# Fitting an antibody to a DUF2188 protein

A tyrosine on a β-strand, able both to pack with its ring and to hydrogen-bond with its hydroxyl, marks this site on a DUF2188 domain-containing protein from Algoriphagus. The binder is an antibody Fv, with its VH and VL chains each numbered sequentially. All structures here are computed, so every effect on binding is a prediction rather than a measurement.

Target: MSTKDISGDLKKKFMESIEFHKDHVHVVEMSEGWVIKREGSKKTIQTASSQEAAMKAIHELKNVSKVYVHPKVGDISIEKME

Starting design: VH: QVQLQESGPGLVKPSETLSLTCTVSGGSISSSSYDWGWIRQPPGKGLEWIGSIHNSGSTYYNPSLKSRVTISVDTSKNQFSLKMNSMTAADTAVYYCARLNERANKKKKRLRVSDKDYWGQGTLVTVSS VL: QSALTQPPSVSGAPGQRVAISCTGSSASIGSSIVIHWYQQLPRTAPKLLIYGNSLRASGVPDRFSGSQSGTSASLVITGLQPEDEADYFCQSSNFNSSFSVFGTGTKVTVL

Co-folded model of the target and the binder:
Amino acid sequence: MSTKDISGDLKKKFMESIEFHKDHVHVVEMSEGWVIKREGSKKTIQTASSQEAAMKAIHELKNVSKVYVHPKVGDISIEKME
Amino acid sequence: QVQLQESGPGLVKPSETLSLTCTVSGGSISSSSYDWGWIRQPPGKGLEWIGSIHNSGSTYYNPSLKSRVTISVDTSKNQFSLKMNSMTAADTAVYYCARLNERANKKKKRLRVSDKDYWGQGTLVTVSS
Amino acid sequence: QSALTQPPSVSGAPGQRVAISCTGSSASIGSSIVIHWYQQLPRTAPKLLIYGNSLRASGVPDRFSGSQSGTSASLVITGLQPEDEADYFCQSSNFNSSFSVFGTGTKVTVL
Repeated sequence: MSTKDISGDLKKKFMESIEFHKDHVHVVEMSEGWVIKREGSKKTIQTASSQEAAMKAIHELKNVSKVYVHPKVGDISIEKME
Repeated sequence: QVQLQESGPGLVKPSETLSLTCTVSGGSISSSSYDWGWIRQPPGKGLEWIGSIHNSGSTYYNPSLKSRVTISVDTSKNQFSLKMNSMTAADTAVYYCARLNERANKKKKRLRVSDKDYWGQGTLVTVSS
Repeated sequence: QSALTQPPSVSGAPGQRVAISCTGSSASIGSSIVIHWYQQLPRTAPKLLIYGNSLRASGVPDRFSGSQSGTSASLVITGLQPEDEADYFCQSSNFNSSFSVFGTGTKVTVL
């Protein structure tokens, strides 16, 4: 039990702030193309035949601050929109 | 397996220049997509990023240290180095070299991220008369 | 340099949930800043734990999670284990600048 640290009030505050960022969009490479979805959503916004086409589609979306690009092989890249 | 090892003097006199080298084995600096960095930690205290370098020569420095820090890379020796001028007692710390989990491209506002990082074991540098 | 502020220490019994805050200015954390978290076991180098705000590094169990909201970020450990006793640091990475900022560090004690 915590006896010397920041109170349970701060602990509770940060637990309640843990949530999905709806302004973050994920672009995921799949076997048949690229899938575009918002973070935390199970709904696919759309699909695209290439990463370039996916990024073009994302530039037409509202309220996007960051794009996470998940290739099938290799590391993730994060792009700041604007 | 990529391994990093710091080398250099453990004792530096005030006002002198610290020179550290990081030797990379089990992997190649010239083929890496990620930045190589220097981080320090005063005893019992937190971490401070000093700076980083990509194998292309692009460098990034902590603004509070930039005036006295130089980071360089020698791909033929598979090494990268730190020089820090005008050392004081406040610079006493464990110095780590690392292959960072990120590569920044500030022109494109893009950050490539990796699920792994690699660190040396650290070397204590004491600044004392 | 302006540091990200973390509580100096937190503690919990095995199996409990603990949270570590990381608070800074909009220049340090803000909506455009990417947060990483590191675990540092005694007398060892730090090791990446969480990257890109919420992604787990290689080999990190799912009882570790990260998030960011406003000028704060949080690391949560559920099902606290004795091996989680370590120092934890947040780090902000900025797209627009050549520098990175570490938090002040938090010691997690397992009772």

At the start, VH CDR-H3 pairs backbone to backbone with target Ile76, Ile78 and Lys80, while VL reaches target Lys66 and Tyr68. Each variant is compared with the baseline, the best design so far.

## 1. VL I33R

VL Ile33, in CDR-L1, makes a backbone hydrogen bond to target Lys66. With I33R, the model finds binding about as likely as before, and the baseline stays. Arginine keeps the bond, probably because it does not depend on this side chain.

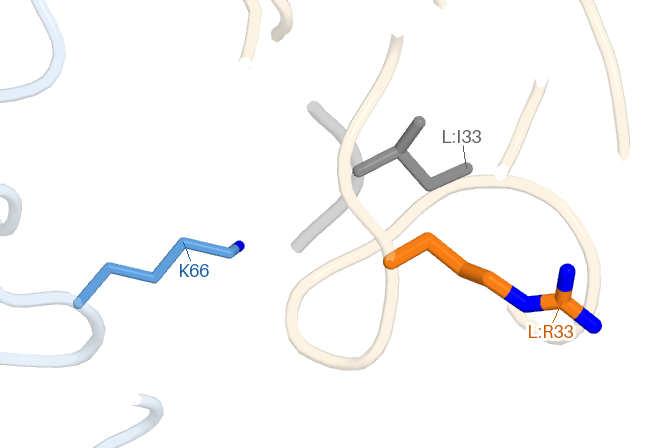
VL I33R beside target Lys66, with the old side chain gray, the new one orange and the target blue. In every panel, a dashed line is a polar contact in that particular model; some don't hold up in repeat predictions, and the text doesn't count them.

## 2. VH V113Y

VH Val113, in CDR-H3, pairs with the backbone of target Ile76 and packs against Ile76 and Ile78. The V113Y variant is less likely to bind, by the model. It has no reliable predicted pose, but a tyrosine ring may be too bulky to sit against the two isoleucines.

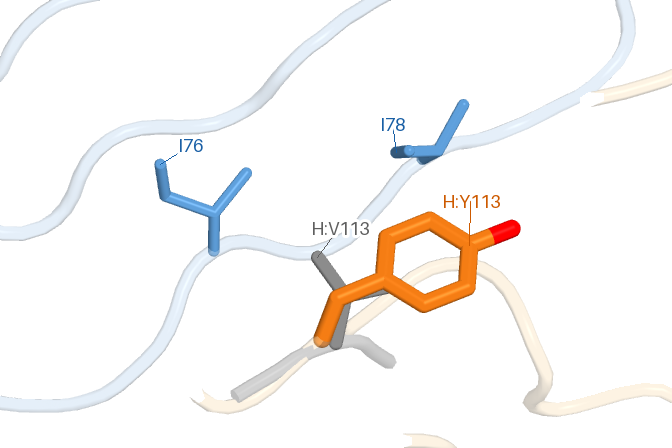
VH V113Y overlaid on the baseline pose, with target Ile76 and Ile78.

## 3. VH L111Y and VL G52D

VH Leu111, in CDR-H3, pairs with the backbone of target Ile78, and VL Gly52, in CDR-L2, makes a backbone hydrogen bond to target Tyr68. Together, L111Y and G52D make predicted binding less likely. The model cannot place this variant confidently. Both changes add bulk where the backbone approaches the target, so either could be responsible.

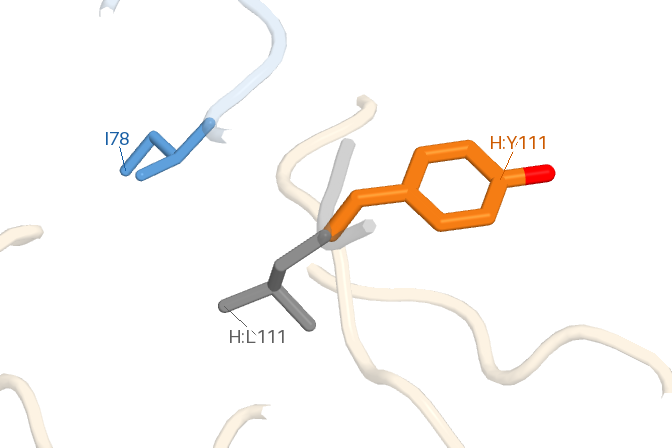
VH L111Y overlaid on the baseline pose, with target Ile78.

## 4. VL G52S

G52S alone gives a small side chain to VL Gly52, whose backbone bonds to target Tyr68. The model rates the variant less likely to bind and offers no dependable pose. The position may lack room even for serine, or need a backbone shape that glycine adopts most easily.

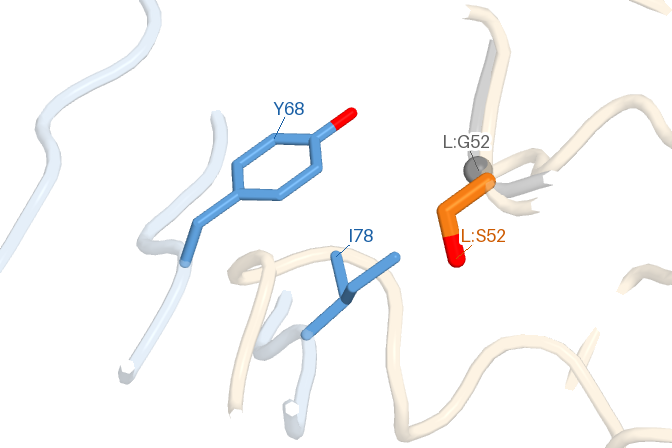
VL G52S overlaid on the baseline pose, with target Tyr68 and Ile78.

## 5. VH V113P and VL L55M

V113P replaces the VH valine paired with target Ile76, and L55M replaces a VL CDR-L2 leucine resting on target Tyr68 and Ile76. Binding becomes less likely in the model, and the pose is uncertain. Proline has no backbone NH and could interrupt the strand pairing, although methionine's share cannot be separated.

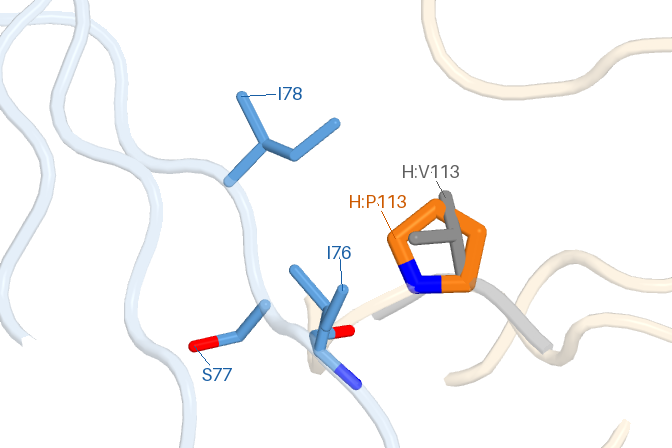
VH V113P overlaid on the baseline pose, with target Ile76, Ser77 and Ile78.

## 6. VH R112K and VL G52L

R112K changes a VH CDR-H3 arginine that only grazes target Ile76 and Ser77, while G52L changes the VL glycine bonded to target Tyr68. By the model, this variant is less likely to bind. No trustworthy pose emerges. Leucine is the likelier cause, given the result with serine, but the lysine is not tested alone.

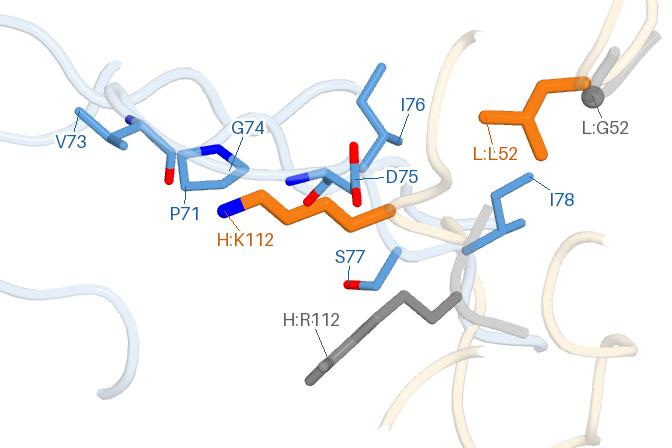
VL G52L and VH R112K overlaid on the baseline pose, with target residues including Ile76, Ser77 and Ile78.

## 7. VH K109N

VH Lys109, in CDR-H3, shares a backbone hydrogen bond with target Lys80 and packs against it. K109N makes the design more likely to bind, by the model, and joins the baseline.

Asparagine keeps both contacts and adds a hydrogen bond to target Glu82, while VL Ile33 loses its bond to target Lys66. The gain may come from the new bond, or from removing a positive charge beside target Lys80.

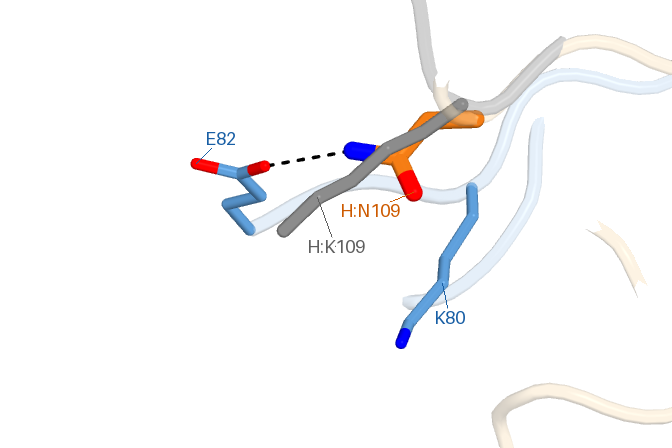
VH K109N with target Lys80 and Glu82.

## 8. VH L111P and VL S32K

L111P alters the VH leucine paired with target Ile78, and S32K alters a VL CDR-L1 serine hydrogen-bonded to target Lys80. The model judges this variant far less likely to bind than the new baseline and settles on no pose. Proline could break the pairing, and lysine could repel target Lys80; either or both may matter.

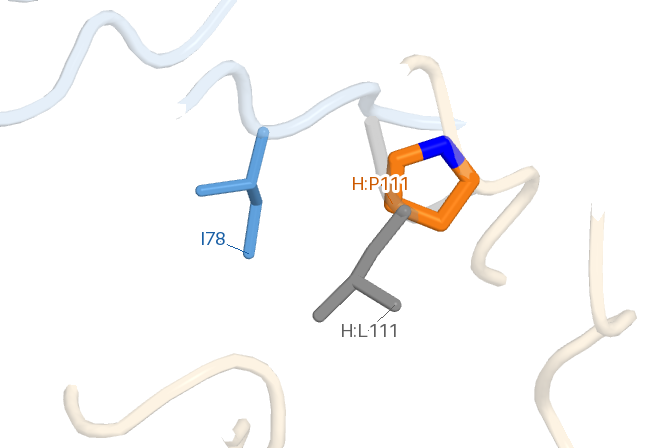
VH L111P overlaid on the baseline pose, with target Ile78.

## 9. VL G52S

G52S again replaces the VL glycine bonded to target Tyr68, now in a design carrying VH Asn109. Predicted binding is far less likely. With the pose again unreliable, the cause remains an inference, but a need for glycine fits every variant at this position.

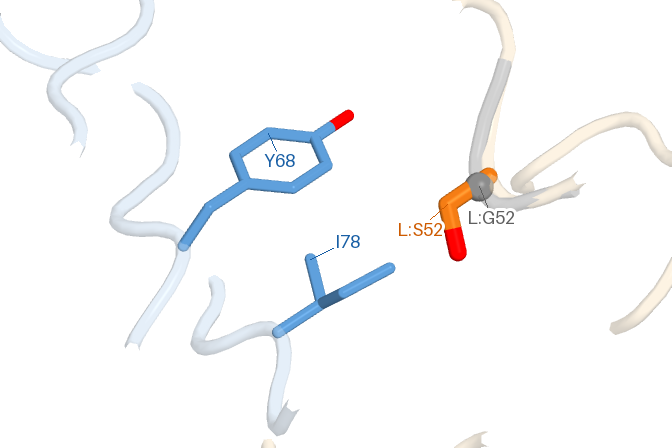
VL G52S overlaid on the baseline pose, near target Tyr68 and Ile78.

## 10. VH L111I and VH D115N

L111I changes the VH leucine paired with target Ile78. D115N neutralizes VH Asp115, also in CDR-H3, which lies near target Asp75 in the starting design but has no consistent contact in the baseline. The variant is more likely to bind, by the model, and both changes carry forward.

VH Ile111 keeps the backbone bond and VH Asn115 finds no regular partner, so their contacts do not explain the gain. Isoleucine's preference for strands or reduced repulsion from target Asp75 might contribute.

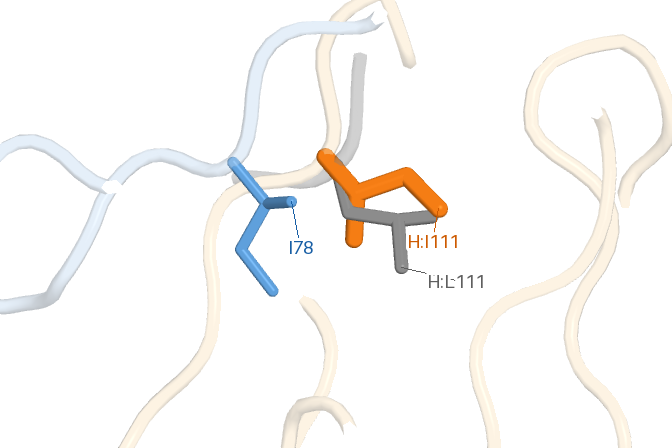
VH L111I with target Ile78.

## 11. VL S31N and VL F95V

VL Ser31, in CDR-L1, makes a backbone hydrogen bond to target Lys66. VL Phe95, in CDR-L3, lies against target Lys66, Ile78, Glu79 and Lys80. Combining S31N and F95V leaves the design less likely to bind in the model. The asparagine only brushes target Lys80, and the valine holds no lasting contact. Losing the broad ring is a plausible cause, though it is not isolated.

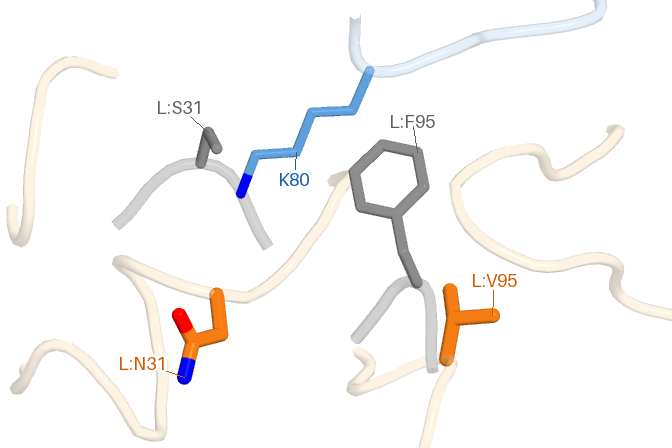
VL F95V and S31N with target Lys80, the old binder overlaid on the new pose.

## 12. VH S114R

VH Ser114, in CDR-H3, has only a glancing contact with target Asp75. With S114R, the model considers binding less likely.

The arginine packs against target Asp75 and forms a salt bridge, and VH Asn109 regains an intermittent bond to target Glu82. However, VH Tyr34 loses its hydrogen bond to target Asp75, and VH Arg103 loses its salt bridge there. The newcomer appears to displace two existing partners.

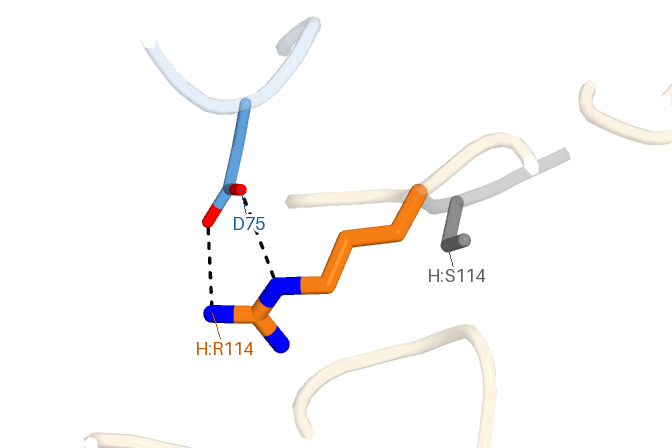
VH S114R with target Asp75.

## 13. VH N109T and VL F95T

N109T replaces the VH asparagine that pairs and packs with target Lys80, and F95T removes the VL ring spanning target Lys66 and Ile78 to Lys80. This variant is less likely to bind, by the model.

VH Thr109 keeps only the backbone bond, and VL Thr95 has no stable contact. Elsewhere, VL gains contacts with target Ile78 and Lys66 but loses bonds to Lys80 and His21. Lost packing at either changed position could explain the result.

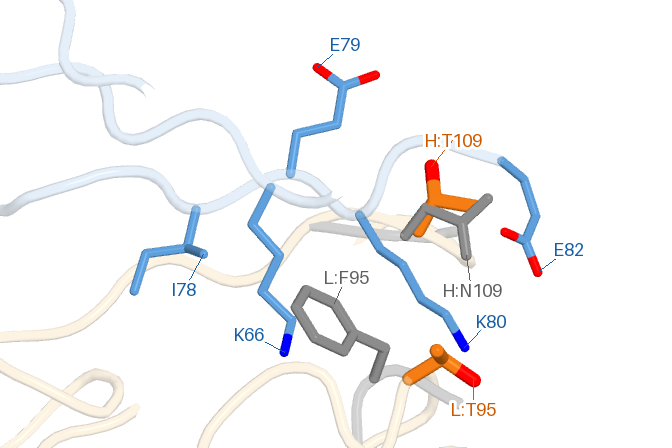
VH N109T and VL F95T with target Lys66, Ile78, Glu79, Lys80 and Glu82.

## 14. VH Y34F

VH Tyr34, in CDR-H1, hydrogen-bonds to target Asp75, and Y34F removes just its hydroxyl. The model finds binding less likely. Phenylalanine and VH Arg112 now pack against target Asp75, but the hydrogen bond and the VH Arg103 salt bridge are gone. Packing seems a poor substitute for polar partners around this carboxylate.

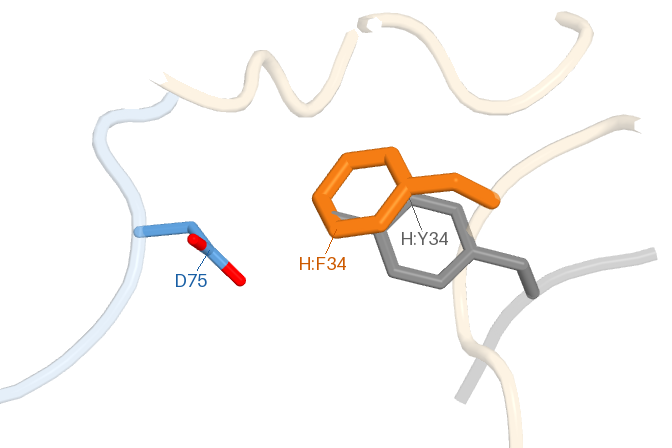
VH Y34F with target Asp75.

## 15. VL L55Y

In this baseline, VL Leu55 rests on target Tyr68, His70 and Ile76. L55Y makes the design far less likely to bind, by the model.

Tyrosine keeps that packing and adds hydrogen bonds to target His26 and His70, and VL Ile33 regains its bond to target Lys66. Yet VL Gly52 loses its bond to target Tyr68, VH Tyr34 its bond to Asp75, and VH Val113 its packing against Ile78. The larger ring probably shifts the surrounding interface.

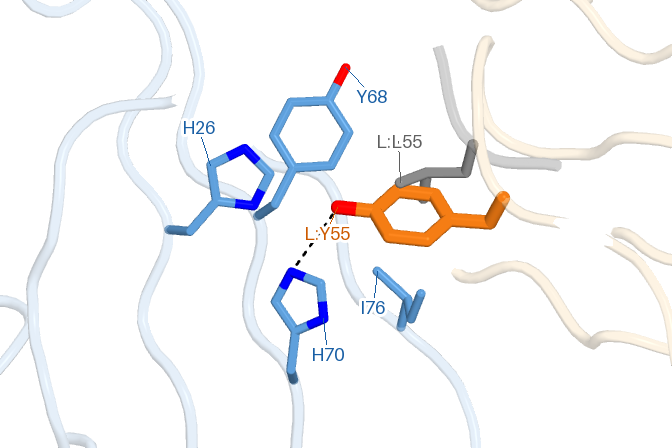
VL L55Y with target His26, Tyr68, His70 and Ile76.

## 16. VL N53D

VL Asn53, in CDR-L2, hydrogen-bonds to target Tyr68. By the model, the N53D variant is far more likely to bind, and it becomes the baseline.

Aspartate keeps that bond, packs against target His24 and forms a salt bridge with target Lys66. The bonds from VH Asn109 to target Glu82 and VL Ile33 to target Lys66 also return. The likely advantage is a complementary charge with almost no change in shape.

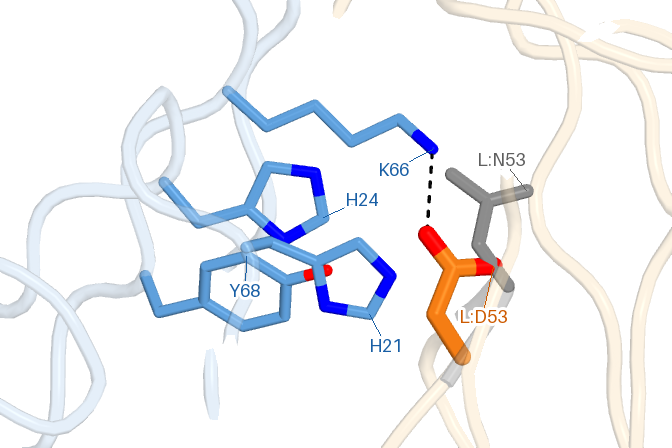
VL N53D with target His21, His24, Lys66 and Tyr68.

## The resulting design

The best design carries VH K109N, L111I and D115N with VL N53D. The model places it confidently and rates it far more likely to bind than the start.

Final design: VH: QVQLQESGPGLVKPSETLSLTCTVSGGSISSSSYDWGWIRQPPGKGLEWIGSIHNSGSTYYNPSLKSRVTISVDTSKNQFSLKMNSMTAADTAVYYCARLNERANKKKNRIRVSNKDYWGQGTLVTVSS VL: QSALTQPPSVSGAPGQRVAISCTGSSASIGSSIVIHWYQQLPRTAPKLLIYGDSLRASGVPDRFSGSQSGTSASLVITGLQPEDEADYFCQSSNFNSSFSVFGTGTKVTVL

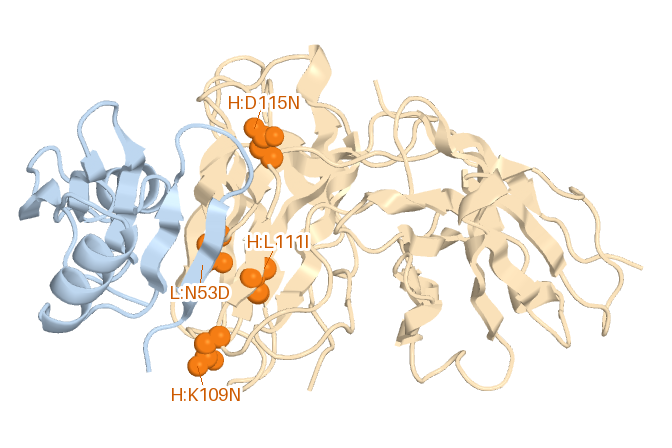
The final complex, with the target pale blue, the binder pale orange and the changed side chains as orange spheres.

## What this target wants

The predictions favor a CDR-H3 strand paired with target Ile76, Ile78 and Lys80, using compact VH Val113, aliphatic Ile111 and neutral, polar Asn109. VH Ile111 is supported only together with neutral Asn115. Target Asp75 is best served by the VH Tyr34 hydroxyl and the VH Arg103 charge.

In VL, they favor Gly52 beside target Tyr68, acidic Asp53 facing target Lys66, and moderately sized, hydrophobic Leu55. The VL Phe95 ring also appears useful, though it is changed only in pairs.

They argue against any side chain at VL 52, bulky rings at VH 113 or VL 55, and probably proline within the paired strand. They also disfavor new polar contacts that cost existing ones, as with arginine at VH 114.